The target is the PUA domain of ribosomal RNA large subunit methyltransferase I from Vibrio cholerae serotype O1.

Target sequence: TPAIYLVKGRDKSLRRKHPWVFSRGISKVEGTPKLGETVDVYSFEGKWLAKAAYSPHSQITARVWSFEQEPIDRDFF

The starting design is an 81-residue helical minibinder: QSELDRMLRRFEKAMDIFDEADDFGLSGFIDKHKSRYDSFSARIEKIDQNGGNMSPEDEELFKALDVFVDDLERLLKKAKQ

A model of the two together, with the target as the first chain:
Amino acid sequence: TPAIYLVKGRDKSLRRKHPWVFSRGISKVEGTPKLGETVDVYSFEGKWLAKAAYSPHSQITARVWSFEQEPIDRDFF
Amino acid sequence: QSELDRMLRRFEKAMDIFDEADDFGLSGFIDKHKSRYDSFSARIEKIDQNGGNMSPEDEELFKALDVFVDDLERLLKKAKQ
Repeated sequence: TPAIYLVKGRDKSLRRKHPWVFSRGISKVEGTPKLGETVDVYSFEGKWLAKAAYSPHSQITARVWSFEQEPIDRDFF
Repeated sequence: QSELDRMLRRFEKAMDIFDEADDFGLSGFIDKHKSRYDSFSARIEKIDQNGGNMSPEDEELFKALDVFVDDLERLLKKAKQ
């Protein structure tokens, strides 16, 4: 899953559960996410914050759709 | 640069104000204004999802947002005293 990393100190609104990530709040993009693709959102320090829909040509570059990481512990069968 | 981009920059100020209120431990301030804050956020997101085309009603939203942000700024300053 592609990922975005926030600029240091720009994760506060996500911690308050506001769902937007602005383009100027992103320090790094891992992978080549396309419009509408899900990205993982990490703090500058690498802490997972959210799953979001990516919009590379919008000032709202990511829109969170989940603040909960889904458990995938049961896929080993 | 669209009028939506201008509106988003203004709303970003409201986000910064809420971030500052949180830093100062002013949860009452955030709680008091959250309903209006969320209403603006939802309507702005709807405009963005419709391609950023603003109706006359959306332009009235921008005016209301501008007043809201100005009010938040003054009220935060008062709450910090």

The site combines a patch of rings and nonpolar side chains (target H18, W20, F22 and I60) with polar Q59 and many basic residues, including R10, K12, R15, R16, R24 and R63. The binder meets it with helices 1 and 2. All structures and binding effects here are computed, not measured. Each variant is made from, and compared with, the current lead, initially the starting design.

Binder D5, in helix 1, rests against target Q59. What does lengthening it with D5E do?

Prediction: The ranking is about the same. E5 still touches Q59, and binder Y37 gains a hydrogen bond to target R16, but the mutation is not kept.

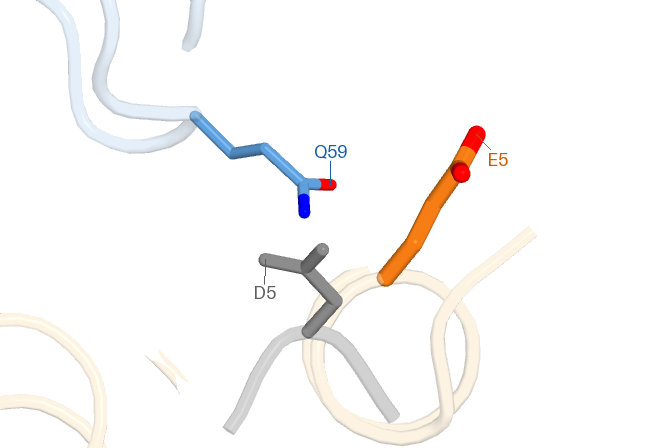
D5E beside target Q59, with the old side chain in gray, the new one in orange and the target residue in blue. The close-ups each come from a single predicted structure, whose polar contacts are dashed; the text goes by what most predictions agree on, which may be fewer bonds.

Binder F24, also in helix 1, has no regular contact with the target. Does F24L matter?

Prediction: The modelled interaction hardly changes. L24 also stays off the target, and a new hydrogen bond from binder Y37 to target R16 again brings no clear benefit.

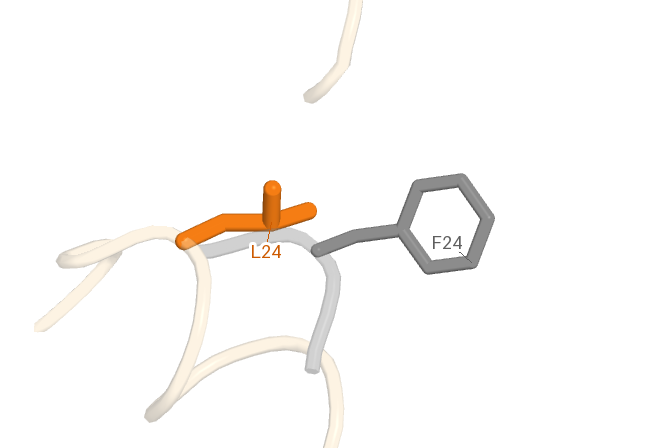
F24L, with no target residue near enough to draw.

Binder Q1, at the start of the chain, only grazes target Q59. How does Q1M fare?

Prediction: It ranks roughly level with the current lead. The methionine finds no lasting partner on the target.

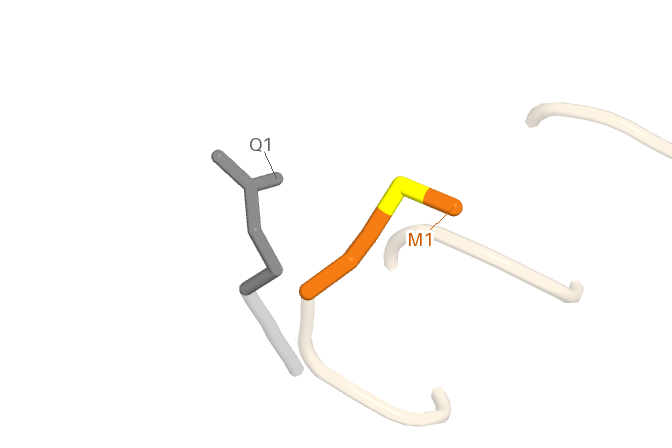
Q1M, with the old binder laid onto the new pose and no target residue nearby.

Binder K78, in helix 3, lies outside the interface. What follows from reversing its charge with K78E?

Prediction: Little changes in the ranking, probably because E78 does not engage the target either.

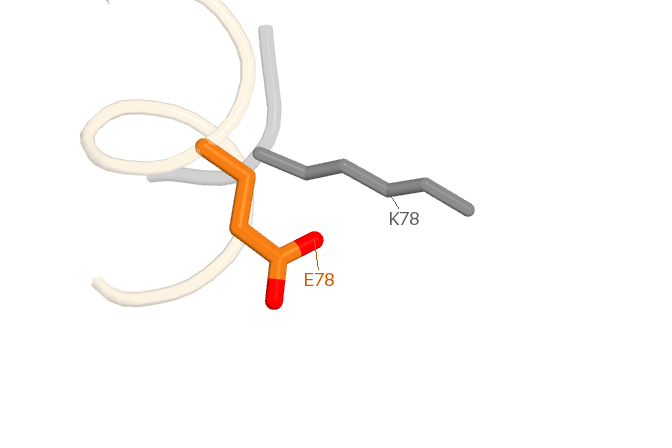
K78E, with no target residue within drawing range.

Binder H33, in helix 2, makes no consistent target contact. What about H33R?

Prediction: This variant ranks about the same. Its placement on the target is uncertain, so the arginine's contacts cannot be read.

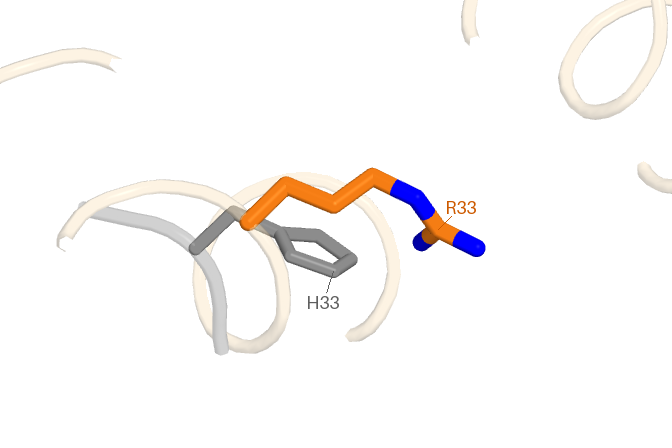
H33R, with no target residue close enough to show.

Binder K77 is another helix 3 residue without a target partner. Does making it nonpolar, with K77L, have an effect?

Prediction: The modelled interaction holds steady. The leucine likewise remains outside the interface.

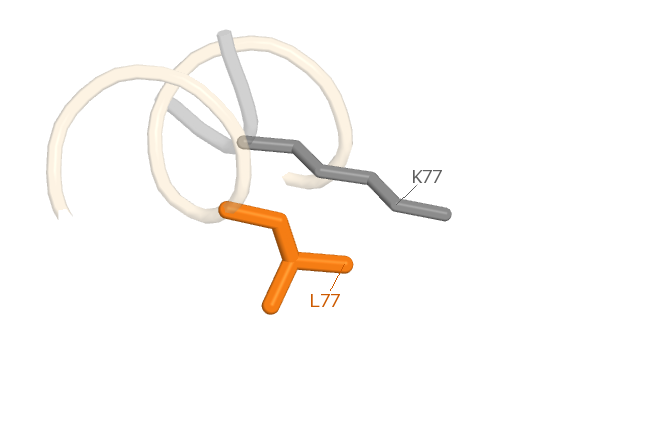
K77L, with no target residue in its vicinity.

Back at binder D5, which lies against target Q59, what happens when D5R swaps an acid for a base?

Prediction: The ranking barely moves. R5 keeps the Q59 contact, while binder M15 loses a backbone hydrogen bond to target R16. In this design, position 5 appears to tolerate either charge.

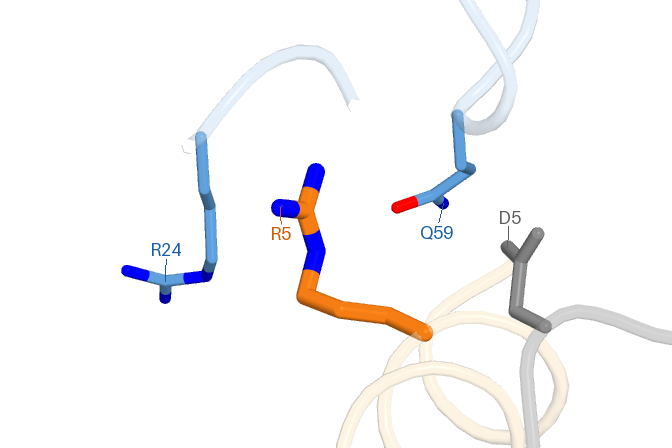
D5R with target R24 and Q59.

Binder F11, in helix 1, sits against the rings of target H18 and W20. How does F11D compare?

Prediction: It ranks lower, and no reliable bound arrangement emerges. A small, charged aspartate is probably a poor substitute for a ring that covers aromatic surface, since burying a charge means stripping away its water.

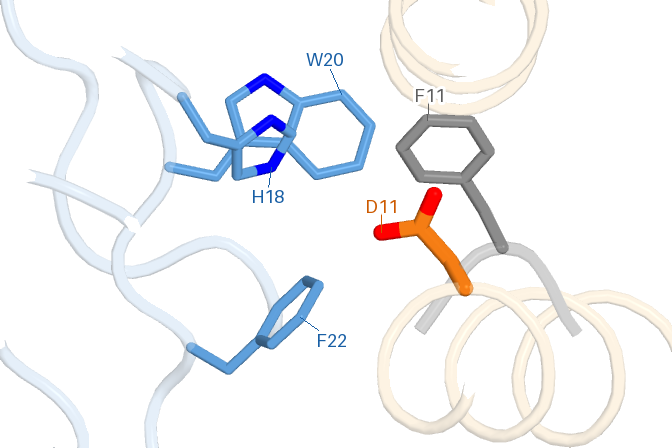
F11D with target H18, W20 and F22.

Binder Q1 brushes target Q59. What does shortening it with Q1N do?

Prediction: There is no appreciable change in rank. N1 holds no regular contact, and the starting design remains the current lead.

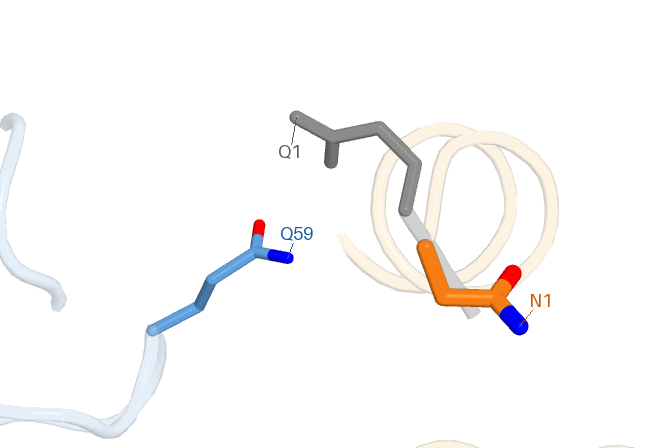
Q1N near target Q59.

Binder D48, in helix 2, forms a salt bridge with target R63. What happens when D48S removes the charge?

Prediction: The modelled interaction gets much stronger, and this variant becomes the current lead. S48 hydrogen-bonds to R63, and contacts shift along helix 1. Binder D5 gains a backbone hydrogen bond to target Q59, and binder D16 a salt bridge to target R10. Binder M15 now touches target S13, giving up target H18 and the backbone hydrogen bond to R16, while binder D22 stops packing against R16. The small serine may let the whole binder settle into a better position.

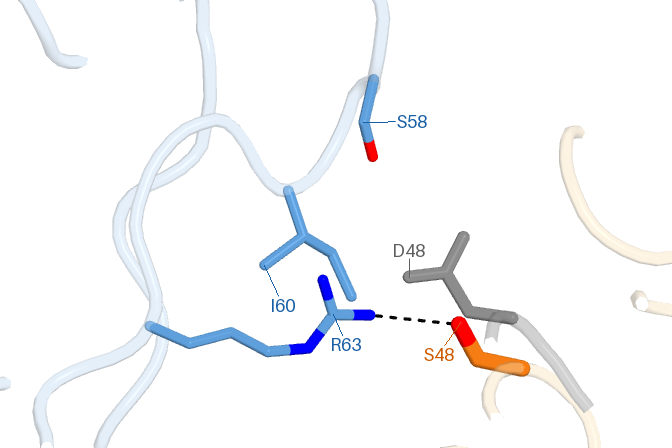
D48S with target S58, I60 and R63.

Binder D22, in helix 1, makes a salt bridge with target R16 in the current lead. How does D22W fare?

Prediction: It ranks far lower. The tryptophan lies against target K12, R15 and R16 but cannot form a salt bridge. Binder M15 trades target S13 for H18, binder Y37 replaces S41 as a hydrogen-bond partner of H18, and binder D5 loses its backbone bond to target Q59. Broader packing apparently cannot make up for the missing charge and these rearrangements.

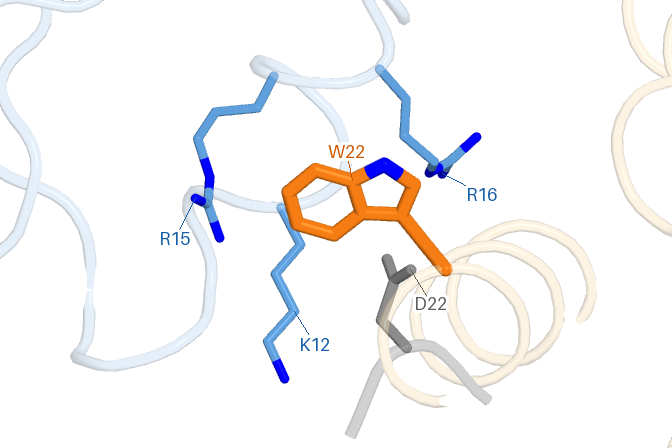
D22W with target K12, R15 and R16.

Binder D5 now touches target Q59 and hydrogen-bonds to it, including through the backbone. What does D5E do in this setting?

Prediction: The variant ranks higher and becomes the current lead, carrying D48S and D5E. E5 keeps the packing and the backbone bond with Q59, though not the other hydrogen bond, and binder M15 gains a contact with target R10. The same mutation was neutral in the starting design, so the longer side chain may suit the arrangement that came with D48S.

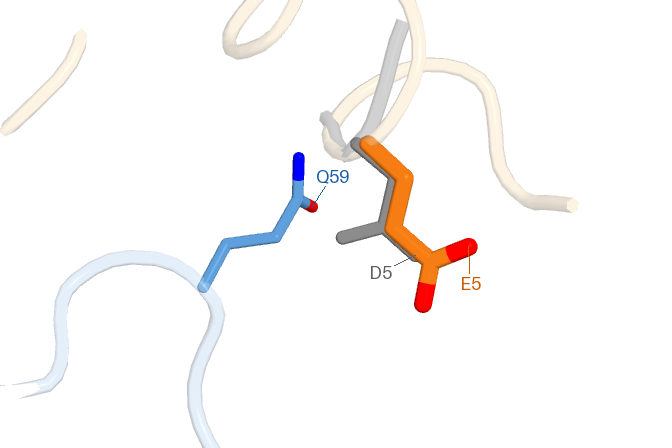
D5E next to target Q59.

Binder K78, in helix 3, still has no target partner. How does K78E compare with this current lead?

Prediction: The modelled interaction is essentially unchanged. E78 stays clear of the target, and the mutation is left behind.

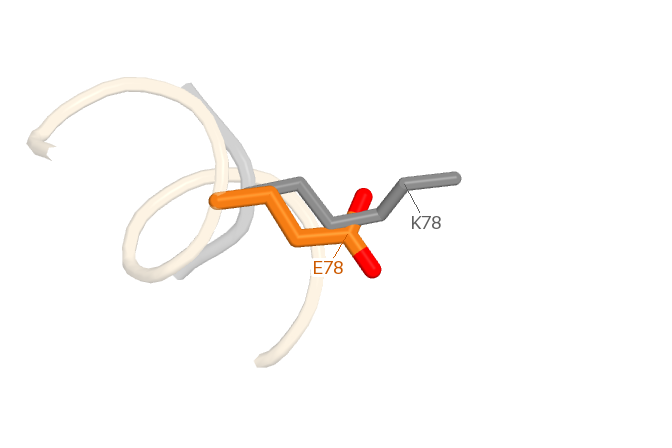
K78E, with no target residue close by.

Binder D22 touches target K12 and forms a salt bridge with target R16, while binder Q1 and S27, the latter in helix 2, have no regular contacts. What comes of combining Q1M, D22E and S27K?

Prediction: The modelled interaction gets stronger, and all three mutations join the current lead. E22 keeps its K12 contact and forms salt bridges with both target R15 and R16, while binder F18 eases away from R16. M1 and K27 remain off the target. Glutamate's extra reach is a plausible explanation, but no variant isolates it.

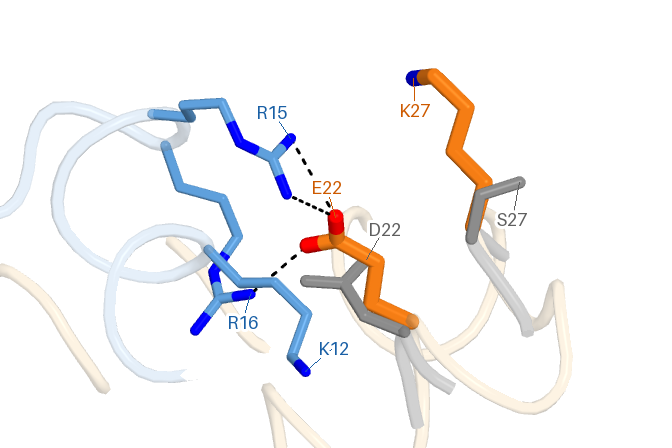
D22E and S27K with target K12, R15 and R16.

Binder F11 now covers target H18, W20 and F22. From helix 2, binder Y37 touches H18, and binder S41 touches H18 and W20. What do F11W, Y37N and S41I do together?

Prediction: This combination ranks much lower. W11 keeps W20 and F22 but loses H18, N37 only skims H18, and I41 rests on target P19 and W20. Binder K34 picks up target R16, and binder M15 loses target S13. Uncovering H18 from three positions may be the cost, though the blame cannot be divided among the mutations.

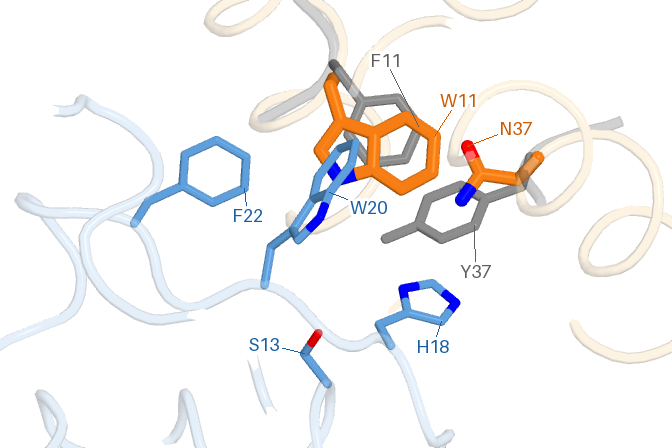
F11W and Y37N with target S13, H18, W20 and F22.

Binder D23, in helix 1, forms a salt bridge with target K12. What is the effect of lengthening it with D23E?

Prediction: The modelled interaction gets far weaker, and the binder can no longer be placed reliably, so contacts offer no explanation. Since the charge is unchanged, this position may depend on aspartate's shorter reach or its effect on the local backbone.

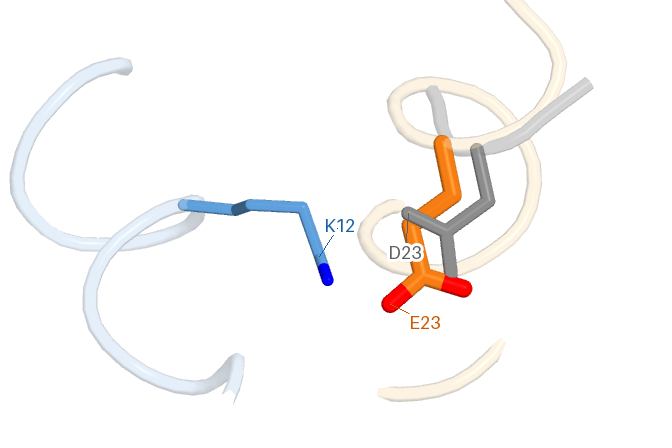
D23E with target K12, the variant laid onto the earlier design's pose.

Binder E22 lies against target K12 and pairs with the charges of target R15 and R16. How does E22Y fare?

Prediction: Its rank is far lower. The tyrosine touches only R16, and both salt bridges are gone. Binder E12 gains a salt bridge to target R24, binder F18 returns to R16, and binder M15 moves from target S13 to H18. Binder E5 loses its backbone bond to target Q59, and binder F11 its contact with target F22. Together with D22W, this suggests that the basic cluster favors an acid over an aromatic ring.

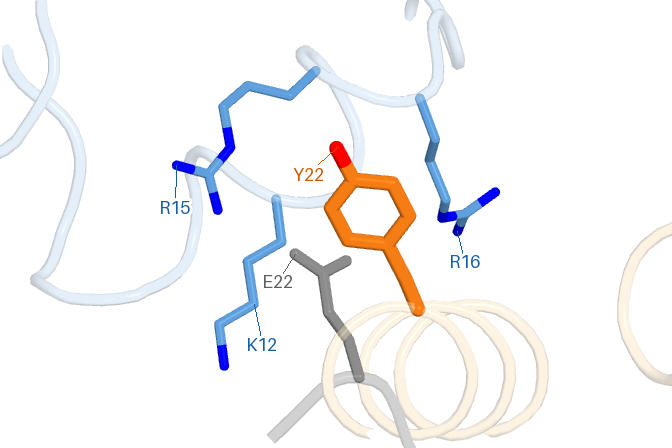
E22Y with target K12, R15 and R16.

Binder F18, in helix 1, has only a glancing contact with target R16. What happens when F18D puts an acid there?

Prediction: A much weaker modelled interaction results, even though D18 touches target K17 and forms a salt bridge with it. Binder R9 comes against target R24, binder M15 exchanges target S13 for H18, and binder E22 loses target K12. These contacts do not clearly explain so large a drop. The phenylalanine may help hold the binder's own helices in place.

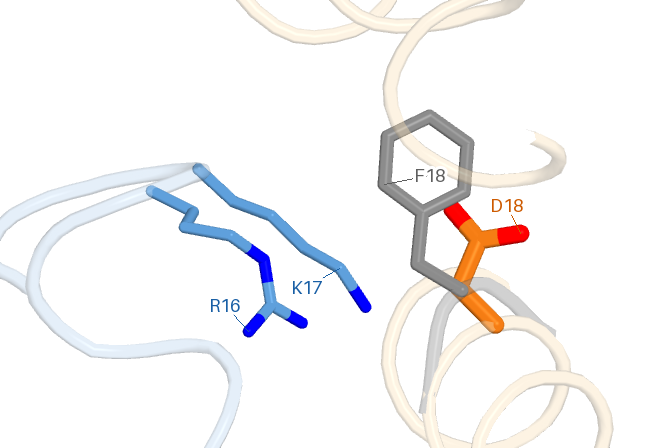
F18D with target R16 and K17.

In helix 1, binder L8 nestles among target W20, F22, Q59 and I60. Binder E12 forms a salt bridge with target R10 and touches target F22 and R24, and binder D23 pairs with target K12. What follows from L8F, E12Q and D23S together?

Prediction: The variant ranks far lower, with no dependable bound arrangement. Two acids facing a basic surface are removed, and the larger ring may crowd the leucine's niche, but their separate effects are unknown.

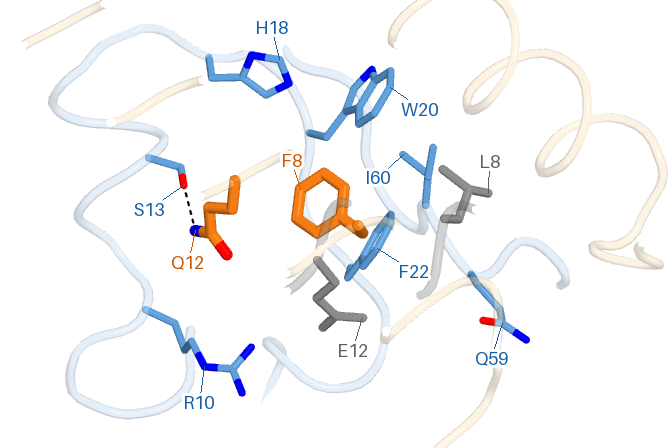
L8F and E12Q with target R10, S13, H18, W20, F22, Q59 and I60.

The best design overall carries Q1M, D5E, D22E, S27K and D48S. It ranks far higher than the starting design, and its interface is predicted with confidence.

Final sequence: MSELERMLRRFEKAMDIFDEAEDFGLKGFIDKHKSRYDSFSARIEKISQNGGNMSPEDEELFKALDVFVDDLERLLKKAKQ

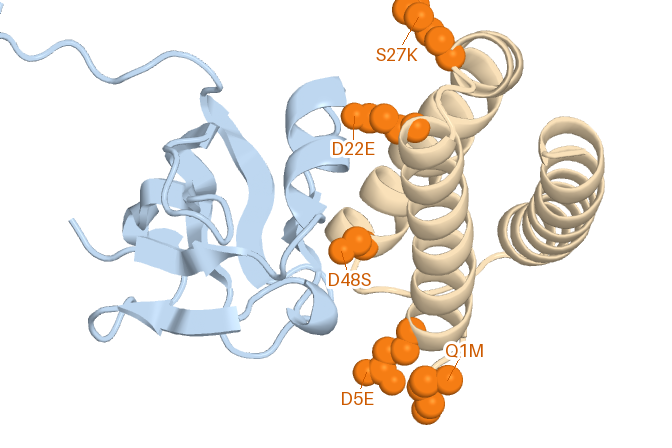
The final complex, with the target in pale blue, the binder in pale orange and side chains that differ from the start as orange spheres.

The predictions favor a binder that covers the target's aromatic patch with nonpolar side chains. Binder L8, F11, M15 and I44 lie over the surface formed by target H18, W20, F22 and I60, with binder Y37 and S41 helping to enclose H18. An acid at position 11 is disfavored, as is the combined reshaping of positions 11, 37 and 41.

Around that patch, they favor acids matched to the target's bases. Binder E12, D16 and D19 pair with target R10, binder D19 and E22 with target R16, E22 also with target R15, binder D23 with target K12, and binder E45 with target R63. Length matters as well as charge: the best design has glutamate at 22, but position 23 favors aspartate. Position 48 does much better with a small, neutral serine hydrogen-bonded to R63 than with aspartate, and once that serine is present, glutamate is preferred at position 5 beside target Q59.

The predictions argue against aromatic rings at binder position 22 and against trading binder F18 for an acid, even one that gains a salt bridge. Single mutations at binder positions 1, 24, 33, 77 and 78, which have little or no target contact, make little predicted difference.